Target, dUTP diphosphatase: MTQQAIRGFEVITKYQNEAINLPKRATHHAAGYDIEAAETVVLPSYWRLLITYFLKDMKQWIFQHPMESKSKEAIKVETLMKPTLIPTGLKAYMQEDEYLQIINRSSNPLKRFLSIPNSVGIIDQDYYNNEANEGHIYVQMINFGLNDQTIQKGERIAQGIFTKFLKTDQDTGGEKQRTGGFGSSNSELSGG

Starting binder, a 123-residue nanobody (VHH): QVQLVESGGGLVQAGGSLRLSCAASGSITNNGEKGWYRQAPGKERELVAAISSSGTADYADSVKGRFTISRDNAKNTVYLQMNSLKPEDTAVYYCNFNDVYWESGRQIADKYWGKGTPVTVSS

Predicted complex (target, then binder):
């Protein structure tokens, strides 16, 4: 059919044998491609984690339990409340003047209280096949519901829209090429 | 700048046990896969064990049932418990951290390697 691919999705090597569905648009005029979870992931409730931490801290203050003092130093509050990353098993290729915009599904905040904390995620064109993770796309999510929720493998979790961007007349910031992340070759032995 | 420091290697007799640790200095998000690789003299580096951010572990066939990988994100550390060691386990063991995070709304991936810790299993 086409001899020159200009944009699309591919399954990363790790998931080649895992029956990952490539994203599809739900309807003829939909702008976004539905992105599925590659693995079953538990999304801990933000509120449950916070309440559990607070109650455990108060219990140690009052009762001084030996086992809890041994585990006391494990977790800062901000670590408990960080988003959960959901693997997609996907990478995306596109033109150099494009990016992939990752956005929430409309039903996630309304019915499930699930939020994508950066609102709009950006996958740069040069993220594809990067030396660190092959361009593996993740979706980050916070569960603001009262109960833990489980995202099942194959469940639609976000949508992606390929988008063009423009550059300024004196675009001096784009001279560095990104091939494997940041500066890992400066003071380290190359292992990869 | 993130640096990985391995510890726990050394000389041990066959049938013995060692526990390798790898701690990251610097700022990481702990959102990526962590793993252990090894390289014997004259051989290519091979995966020994990997553990996902969710805690799912994967092992090379040669070490299944003998090695256990675990992670402690609060300490930015990954562990490899090596039991029932054999002379063929002799190698330099390297830890690897993959990290995924957002910077200005853009998804970024980084990969870090340790300098390695030698393990020698005598017969």
């Amino acid at each position: 059919m086409t001899q020159q691919a200009i944009r699309g999705f591919e399954v990363i090597t790790k998931y080649q044998n895992e029956a990952i569905n490539l994203p599809k648009r739900a309807t003829h005029h939909a702008a976004g491609y539905d992105i599925e979870a590659a693995e079953t992931v538990v999304l801990p409730s933000y509120w449950r984690l916070l309440i559990t931490y607070f109650l455990k801290d108060m219990k140690q203050w009052i009762f001084q339990h030996p086992m809890e003092s041994k585990s006391k130093e494990a977790i800062k509050v901000e670590t408990l409340m960080k988003p959960t990353l959901i693997p997609t098993g996907l990478k995306a290729y596109m033109q150099e003047d494009e990016y992939l915009q990752i956005i929430n599904r409309s039903s996630n905040p309304l019915k499930r209280f699930l939020s994508i904390p950066n609102s709009v995620g950006i996958i740069d064109q040069d993220y594809y096949n990067n030396e660190a993770n092959e361009g593996h796309i993740y979706v980050q999510m916070i569960n603001f519901g009262l109960n833990d929720q489980t995202i099942q493998k194959g469940e639609r979790i976000a949508q992606g829209i390929f988008t063009k961007f423009l550059k300024t007349d004196q675009d001096t910031g784009g001279e560095k090429q990104r091939t494997g992340g940041f500066g890992s070759s400066n003071s380290e032995l190359s292992g990869g | 700048q993130v640096q990985l420091v391995e510890s726990g290697g050394g000389l041990v007799q066959a049938g013995g046990s060692l526990r390798l640790s790898c701690a990251a200095s610097g700022s990481i998000t702990n959102n990526g896969e962590k793993g252990w690789y090894r390289q014997a003299p004259g051989k290519e580096r091979e995966l020994v064990a990997a553990i996902s951010s969710s805690g799912t572990a994967d092992y090379a066939d040669s070490v299944k049932g003998r090695f256990t990988i675990s992670r402690d994100n609060a300490k930015n550390t990954v562990y490899l418990q090596m039991n029932s060691l054999k002379p063929e386990d002799t190698a330099v063991y390297y830890c690897n951290f993959n990290d995924v995070y957002w910077e200005s709304g853009r998804q970024i991936a980084d990969k870090y390697w340790g300098k390695g810790t030698p393990v020698t299993v005598s017969s």

The site is a mix of strands and loops, and I number residues sequentially along each chain, without an antibody scheme. At the start, CDR3 makes most of the contacts. Its Gly105 and Gln107 form backbone-to-backbone hydrogen bonds with the target's strand residue Ile122, and Arg106 forms a salt bridge with the target's Asp124. The Gln107 side chain lies among target residues Ile123, Tyr127 and Tyr138, while Val100 and Trp102 cover the target's Leu85 and Tyr138. Further along, Ala109 and Lys111 meet the target loop around Ala132. In CDR1, Asn31 rests on the target's Leu85 and Glu33 pairs with its Lys14.

All structures and binding effects here are computed from a model of the interface, and none is measured. Each mutant is compared with the parent, meaning the best design up to that point.

E33Q, in CDR1, is predicted to weaken binding. Glutamine is about the size of glutamate but uncharged, so the salt bridge to the target's Lys14 goes, and Gln33 finds no lasting partner. The binder also shifts, with its Trp102 leaving the target's Leu85 and Tyr138 for Gly121. The charge pair probably helps hold the binder in position, and Glu33 stays.

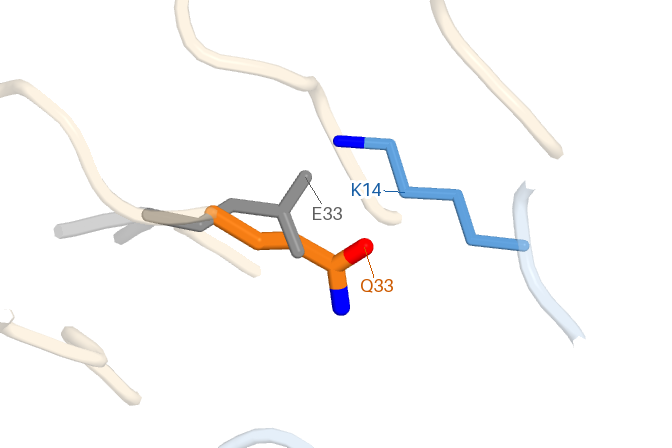
E33Q beside the target's Lys14, with the old side chain in gray, the new one in orange and target residues in blue. Here and below, any dashes link polar atoms that lie close in one sampled model; the discussion ignores those that don't recur across predictions.

S54T, in CDR2, scores level with the parent. Serine only grazes the target's Glu39, and threonine, with its extra methyl group, grazes Glu39 and Val41. Such peripheral contact seems to count for little, and the parent is unchanged.

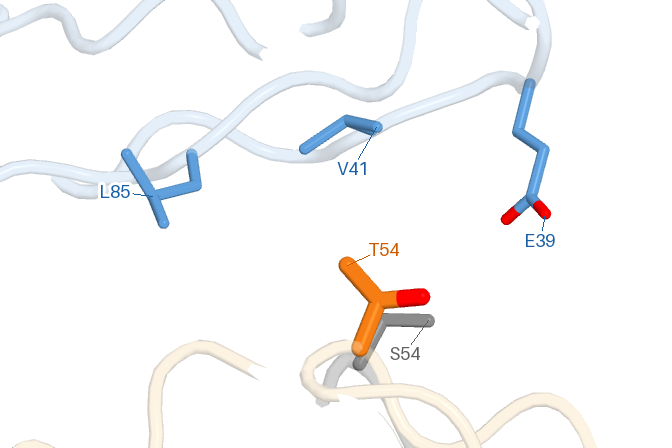
S54T with target residues Glu39, Val41 and Leu85.

T56N/D110Y is a better predicted binder. In CDR2, Thr56 has no consistent partner, whereas the longer Asn56 lies against the target's Glu39 and hydrogen bonds to it, as an amide readily does with a carboxylate. The binder's Ser52 now bonds to Glu39 too. In CDR3, Asp110 only brushes the target's Ala132, Gly181 and Phe182, while Tyr110 rests against Ser185 in the target's C-terminal tail. Either replacement could account for the gain, and both go into the new parent.

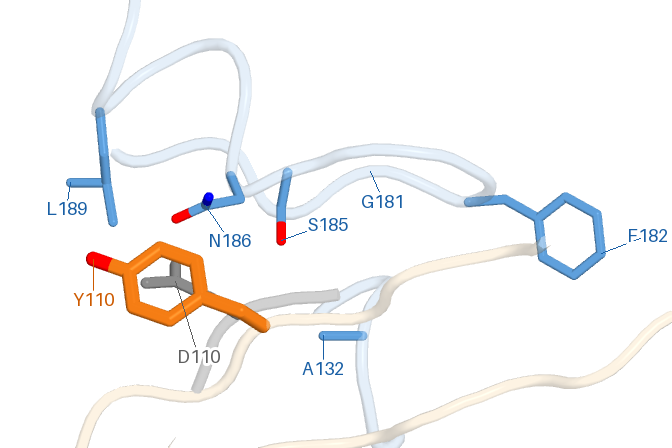
D110Y with target residues Ala132, Gly181, Phe182, Ser185, Asn186 and Leu189.

The CDR3 mutant N98L/Q107V scores far below that parent. Leu98 makes fuller contact with the target's Ala132 than asparagine does, and reaches Asn133. Val107 keeps the backbone pairing with the target's Ile122 and still touches Ile123 and Tyr127. However, it is short and has no amide, so it loses the hydrogen bonds to Tyr127 and the Tyr138 backbone, along with the packing against Ile137 and Tyr138. I suspect position 107, though the pair does not prove it. Neither replacement is kept.

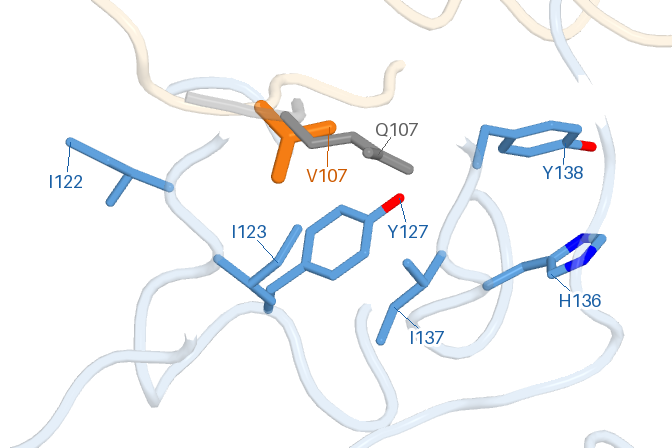
Q107V among target residues Ile122, Ile123, Tyr127, His136, Ile137 and Tyr138.

With G105D, in CDR3, predicted binding is essentially unchanged. Asp105 makes the same backbone hydrogen bond to the target's Ile122 as glycine, and the binder's Trp102 picks up contact with Ile122. A main-chain bond needs no particular side chain, which may explain the tolerance. The parent keeps Gly105.

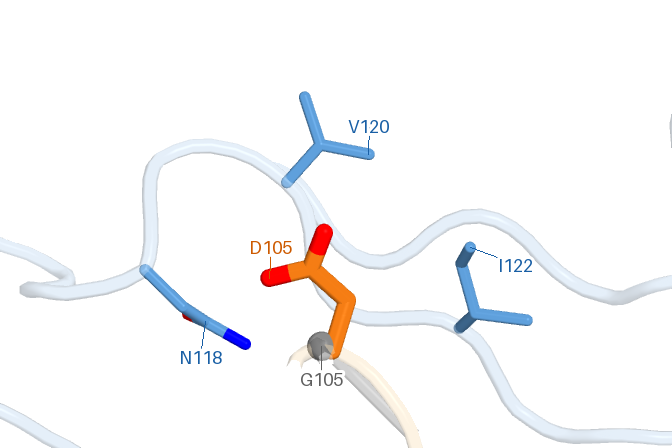
G105D near the target's Asn118, Val120 and Ile122.

S54G/S104G is computed to be favorable. In this parent, Ser54 of CDR2 hydrogen bonds to the target's Glu39, and Gly54 gives that up for light contact with Glu39, Thr40 and Val41. In CDR3, Ser104 has no stable target contact, and Gly104 just reaches Ile122. The binder's Val100 also loses touch with the target's Leu85, so the contacts do not explain the gain. Glycine allows backbone angles that serine disfavors, which might let either loop settle more comfortably. Both glycines are carried forward.

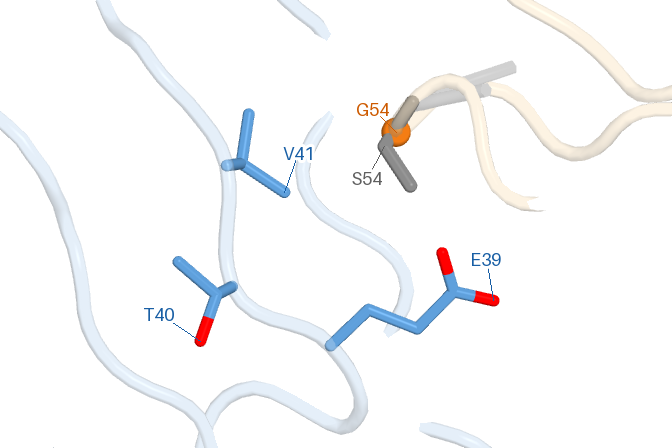
S54G next to target residues Glu39, Thr40 and Val41.

Predicted binding is much weaker for R106K/K111F, both in CDR3. In the parent, Arg106 lies against the target's Ile122 and forms the salt bridge with Asp124, while Lys111 rests on Ala132 and hydrogen bonds to its backbone. Lysine retains the charge at 106 but lacks arginine's broad guanidinium group, and phenylalanine puts a rigid, nonpolar ring at 111. The mutant cannot be placed reliably on the target, so there are no new contacts to interpret and no way to divide the blame. It is dropped.

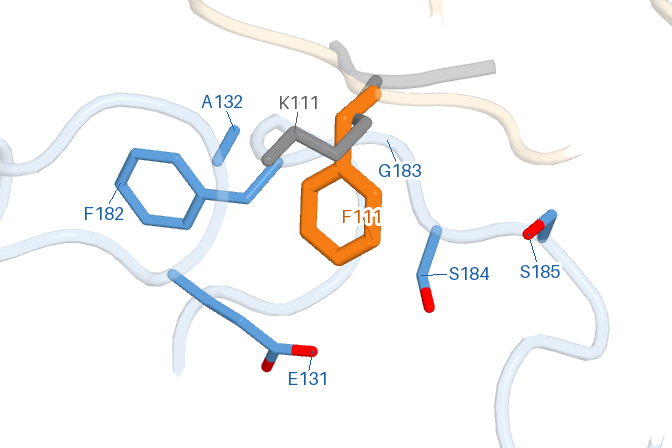
K111F with target residues Glu131, Ala132, Phe182, Gly183, Ser184 and Ser185.

N98S/G105S, also in CDR3, scores well below the parent. Ser98 turns a glancing contact with the target's Ala132 into a hydrogen bond to its backbone. Ser105 keeps the main-chain bond to the target's Ile122, sits against that residue and bonds to the Val120 backbone. The one visible liability is that the binder's Asp58 comes close to the target's Glu18, where the negative charges would repel. That may not account for so large a drop, but the added hydrogen bonds do not rescue the mutant, and the parent stands.

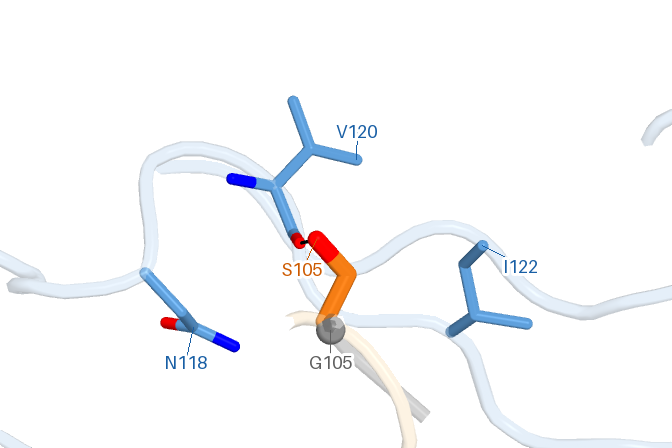
G105S with the target's Asn118, Val120 and Ile122.

N56S/K111W is computed to be strongly unfavorable. In CDR2, the shorter Ser56 no longer holds the target's Glu39, and the binder's Ser52 loses its bond to Glu39 as well. In CDR3, Trp111 lies against the target's Glu131 and Ala132 but lacks lysine's hydrogen bond to the Ala132 backbone. The binder moves, and its Ala109 parts from the target's Asn133. Polar anchors are lost in both loops, so either replacement could be responsible, and neither is kept.

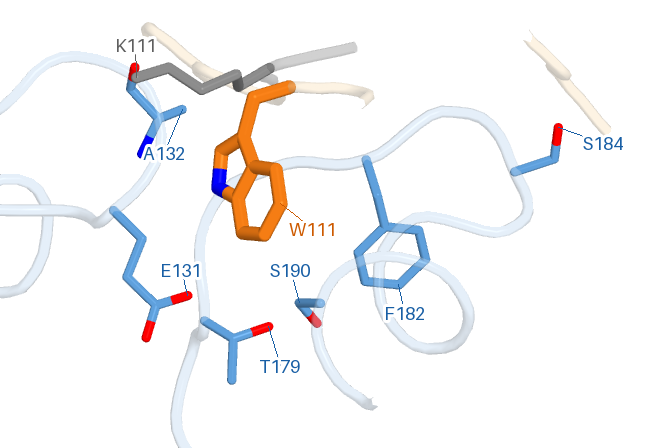
K111W with target residues Glu131, Ala132, Thr179, Phe182, Ser184 and Ser190.

N56K/N98Y scores about the same as the parent. Lys56 in CDR2 gives up the hydrogen bond to the target's Glu39, but still lies against it and reaches Glu18 for a salt bridge, a reasonable exchange on an acidic patch. Tyr98 in CDR3 contacts the target's Ala132 and Asn133, just as Leu98 does. Unless the effects cancel, position 98 tolerates bulk, which adds to the suspicion on Q107V in the earlier pair. The parent keeps both asparagines.

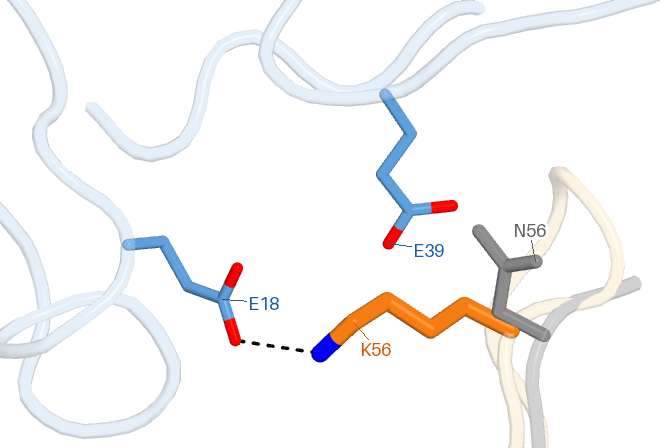
N56K with the target's Glu18 and Glu39.

S53N/G105F is a much poorer predicted binder. Ser53 in CDR2 lightly touches the target's Leu85, Pro87 and Tyr138, and Asn53 hydrogen bonds to the Leu85 backbone. Phe105 keeps its backbone bond to the target's Ile122 and spreads its ring over Asn118, Val120 and Ile122. Meanwhile the binder shifts, and its Trp102 slides off the target's Leu85 and Tyr138 toward Gly121, much as with E33Q. The new ring may displace Trp102, though Asn53 could also drive the move. The mutant is set aside.

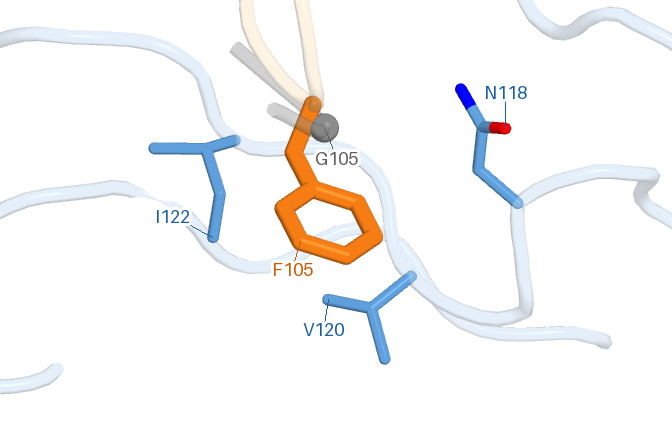
G105F beside target residues Asn118, Val120 and Ile122.

The CDR1 pair I28W/N31A is predicted to weaken binding sharply. Ile28 makes a backbone hydrogen bond to the target's Lys82, which the bulkier Trp28 only skims. Ala31 sits more closely on the target's Leu85 than Asn31 does in this parent, and the binder's Val100 regains contact there. The extra nonpolar contact apparently fails to offset the lost bond or a change in loop shape, and both replacements are discarded.

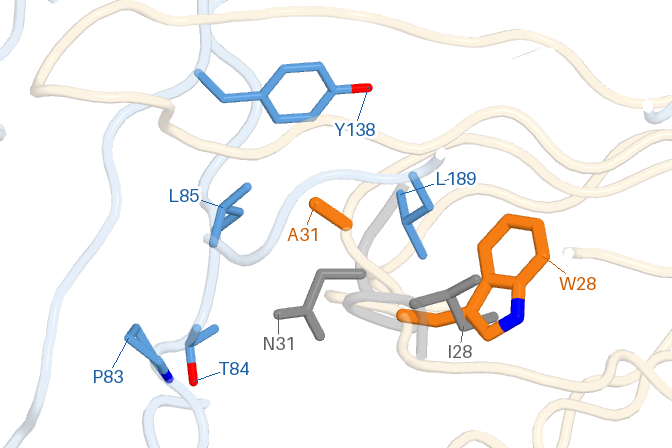
I28W and N31A with target residues Pro83, Thr84, Leu85, Tyr138 and Leu189.

G32R, again in CDR1, scores far below the parent. Gly32 lies at the edge of the target's Leu85, and Arg32 makes no persistent target contact. So little contact is lost that it hardly explains the result. The loop may need glycine's flexibility, or there may be no room for a large side chain. Gly32 stays.

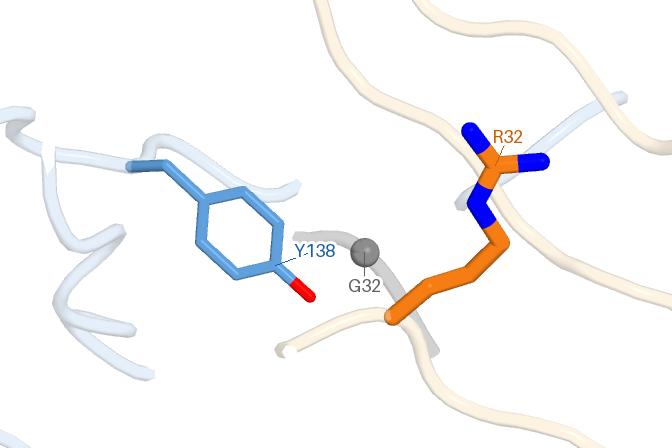
G32R near the target's Tyr138.

W102F, in CDR3, is predicted to strengthen binding. Tryptophan touches the target's Leu85, Asn118, Tyr138 and Gln140, while the smaller phenylalanine keeps only Leu85 and Gln140. Elsewhere, the binder's Thr29 gains a backbone hydrogen bond to the target's Lys82, and its Asn98 bonds to the Ala132 backbone. My reading is that the compact ring still covers the leucine while letting the rest of the binder seat better. This replacement is made alone, so it earns the credit, and it joins the parent.

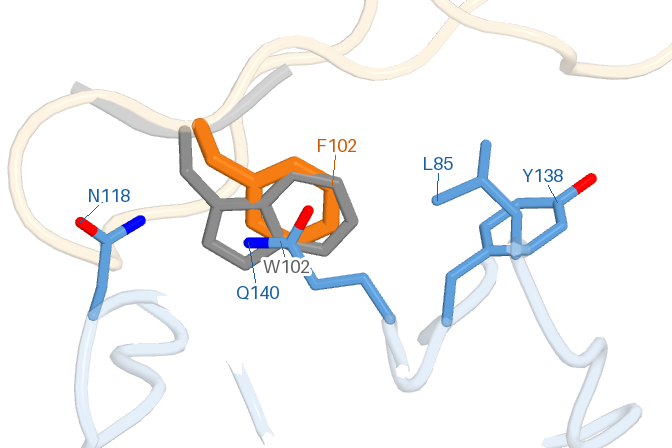
W102F among target residues Leu85, Asn118, Tyr138 and Gln140.

For G32L/G105N, predicted binding is far weaker. Leu32 in CDR1 lies against the target's Leu85 and Tyr138. Asn105 in CDR3 keeps the backbone bond to the target's Ile122, touches Val120 and Ile122, and bonds to the Val120 backbone. But the binder shifts at the expense of CDR2: Ser53 loses the packing and backbone hydrogen bond it has with the target's Leu85 in this parent, and Asn56 no longer rests on Glu39. Since G32R is costly alone and G105D is neutral, position 32 is the likelier cause. The parent keeps both glycines.

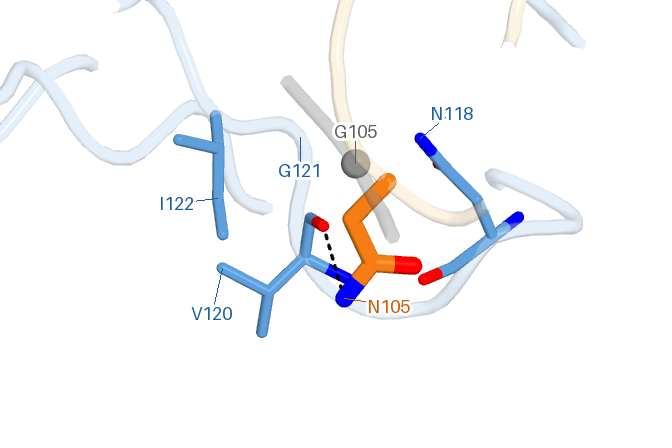
G105N with target residues Asn118, Val120, Gly121 and Ile122.

G54S/F102W, which restores two starting residues, is computed to be very unfavorable. Ser54 regains its hydrogen bond to the target's Glu39, and Trp102 again reaches Asn118 and Tyr138. The binder moves, however, pulling its Ser53 off the target's Leu85 and its Asn98 off the Ala132 backbone, and a new salt bridge from its Asp58 to the target's Lys14 does not compensate. This agrees with the preference for Phe102, though it does not isolate position 54. Gly54 and Phe102 remain.

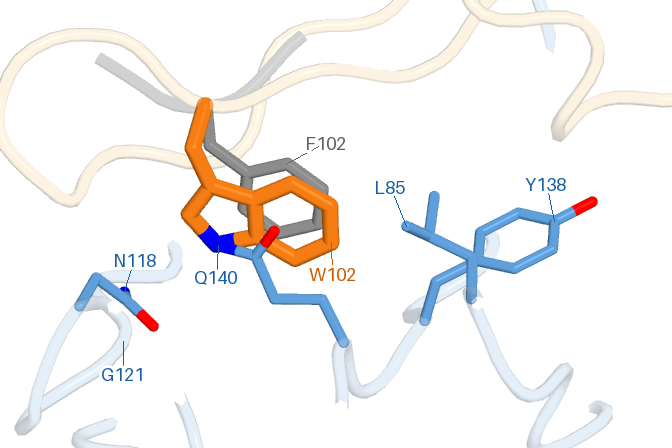
F102W with target residues Leu85, Asn118, Gly121, Tyr138 and Gln140.

The CDR3 mutant G105I/Q107I is a far poorer predicted binder. Ile105 keeps its backbone bond and adds contact with the target's Asn118, Val120 and Ile122. Ile107 still touches the target's Ile123, Tyr127 and Tyr138, but loses both the backbone pairing with Ile122 and the hydrogen bond to the Tyr138 backbone. The binder shifts, and its Thr29 and Ser53 let go of the target's Lys82 and Leu85, respectively. As with valine, nonpolar packing at 107 seems a poor substitute for the amide, although Ile105 may contribute. Neither is kept.

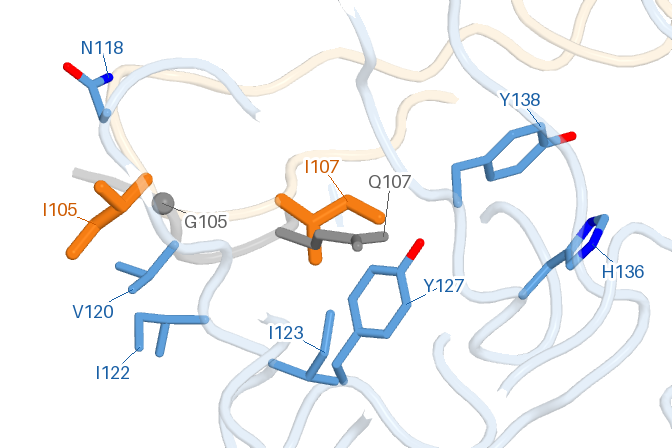
G105I and Q107I with target residues Asn118, Val120, Ile122, Ile123, Tyr127, His136 and Tyr138.

The best design overall is S54G/T56N/W102F/S104G/D110Y. It scores far above the start, and its interface is predicted with confidence.

Final sequence: QVQLVESGGGLVQAGGSLRLSCAASGSITNNGEKGWYRQAPGKERELVAAISSGGNADYADSVKGRFTISRDNAKNTVYLQMNSLKPEDTAVYYCNFNDVYFEGGRQIAYKYWGKGTPVTVSS

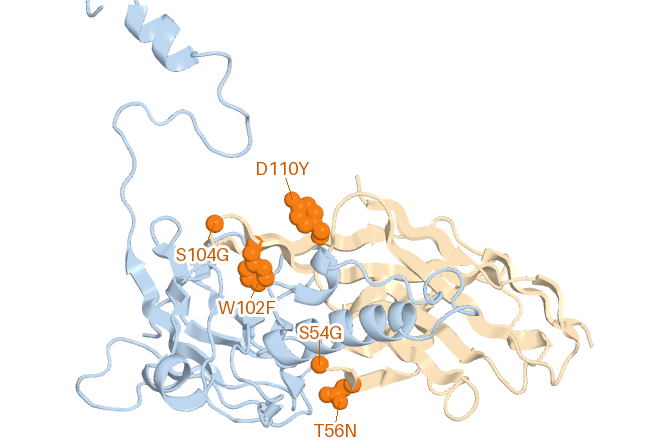
The whole final complex, with the target in pale blue, the binder in pale orange and side chains that differ from the start as orange spheres.

For this target, the predictions favor a CDR3 that pairs its backbone with the target's Ile122 through positions 105 and 107. They favor glutamine at 107 to bond to the target's Tyr138 backbone, arginine at 106 for its Asp124, and Asn98 and Lys111 for its Ala132 backbone, though that evidence comes from paired replacements. Position 102 does better with phenylalanine than tryptophan over the target's Leu85 and Gln140.

In the other loops, the favored pattern is an acid at 33 for the target's Lys14, Ser53 against its Leu85, and hydrogen bond donors at 52 and 56 for its Glu39, with lysine an apparent alternative at 56. Thr29, Asn31 and framework Asn76 hydrogen bond to the target's Lys82. Glycines at 54 and 104 and tyrosine at 110 belong to favorable pairs, with their separate contributions unresolved.

The predictions argue against large side chains at 32 and, less directly, against branched nonpolar residues at 107 and aromatics at 111. Position 105 accepts aspartate, but no replacement tried there comes with a gain. Above all, be wary of added local contact that moves the binder off its existing polar anchors.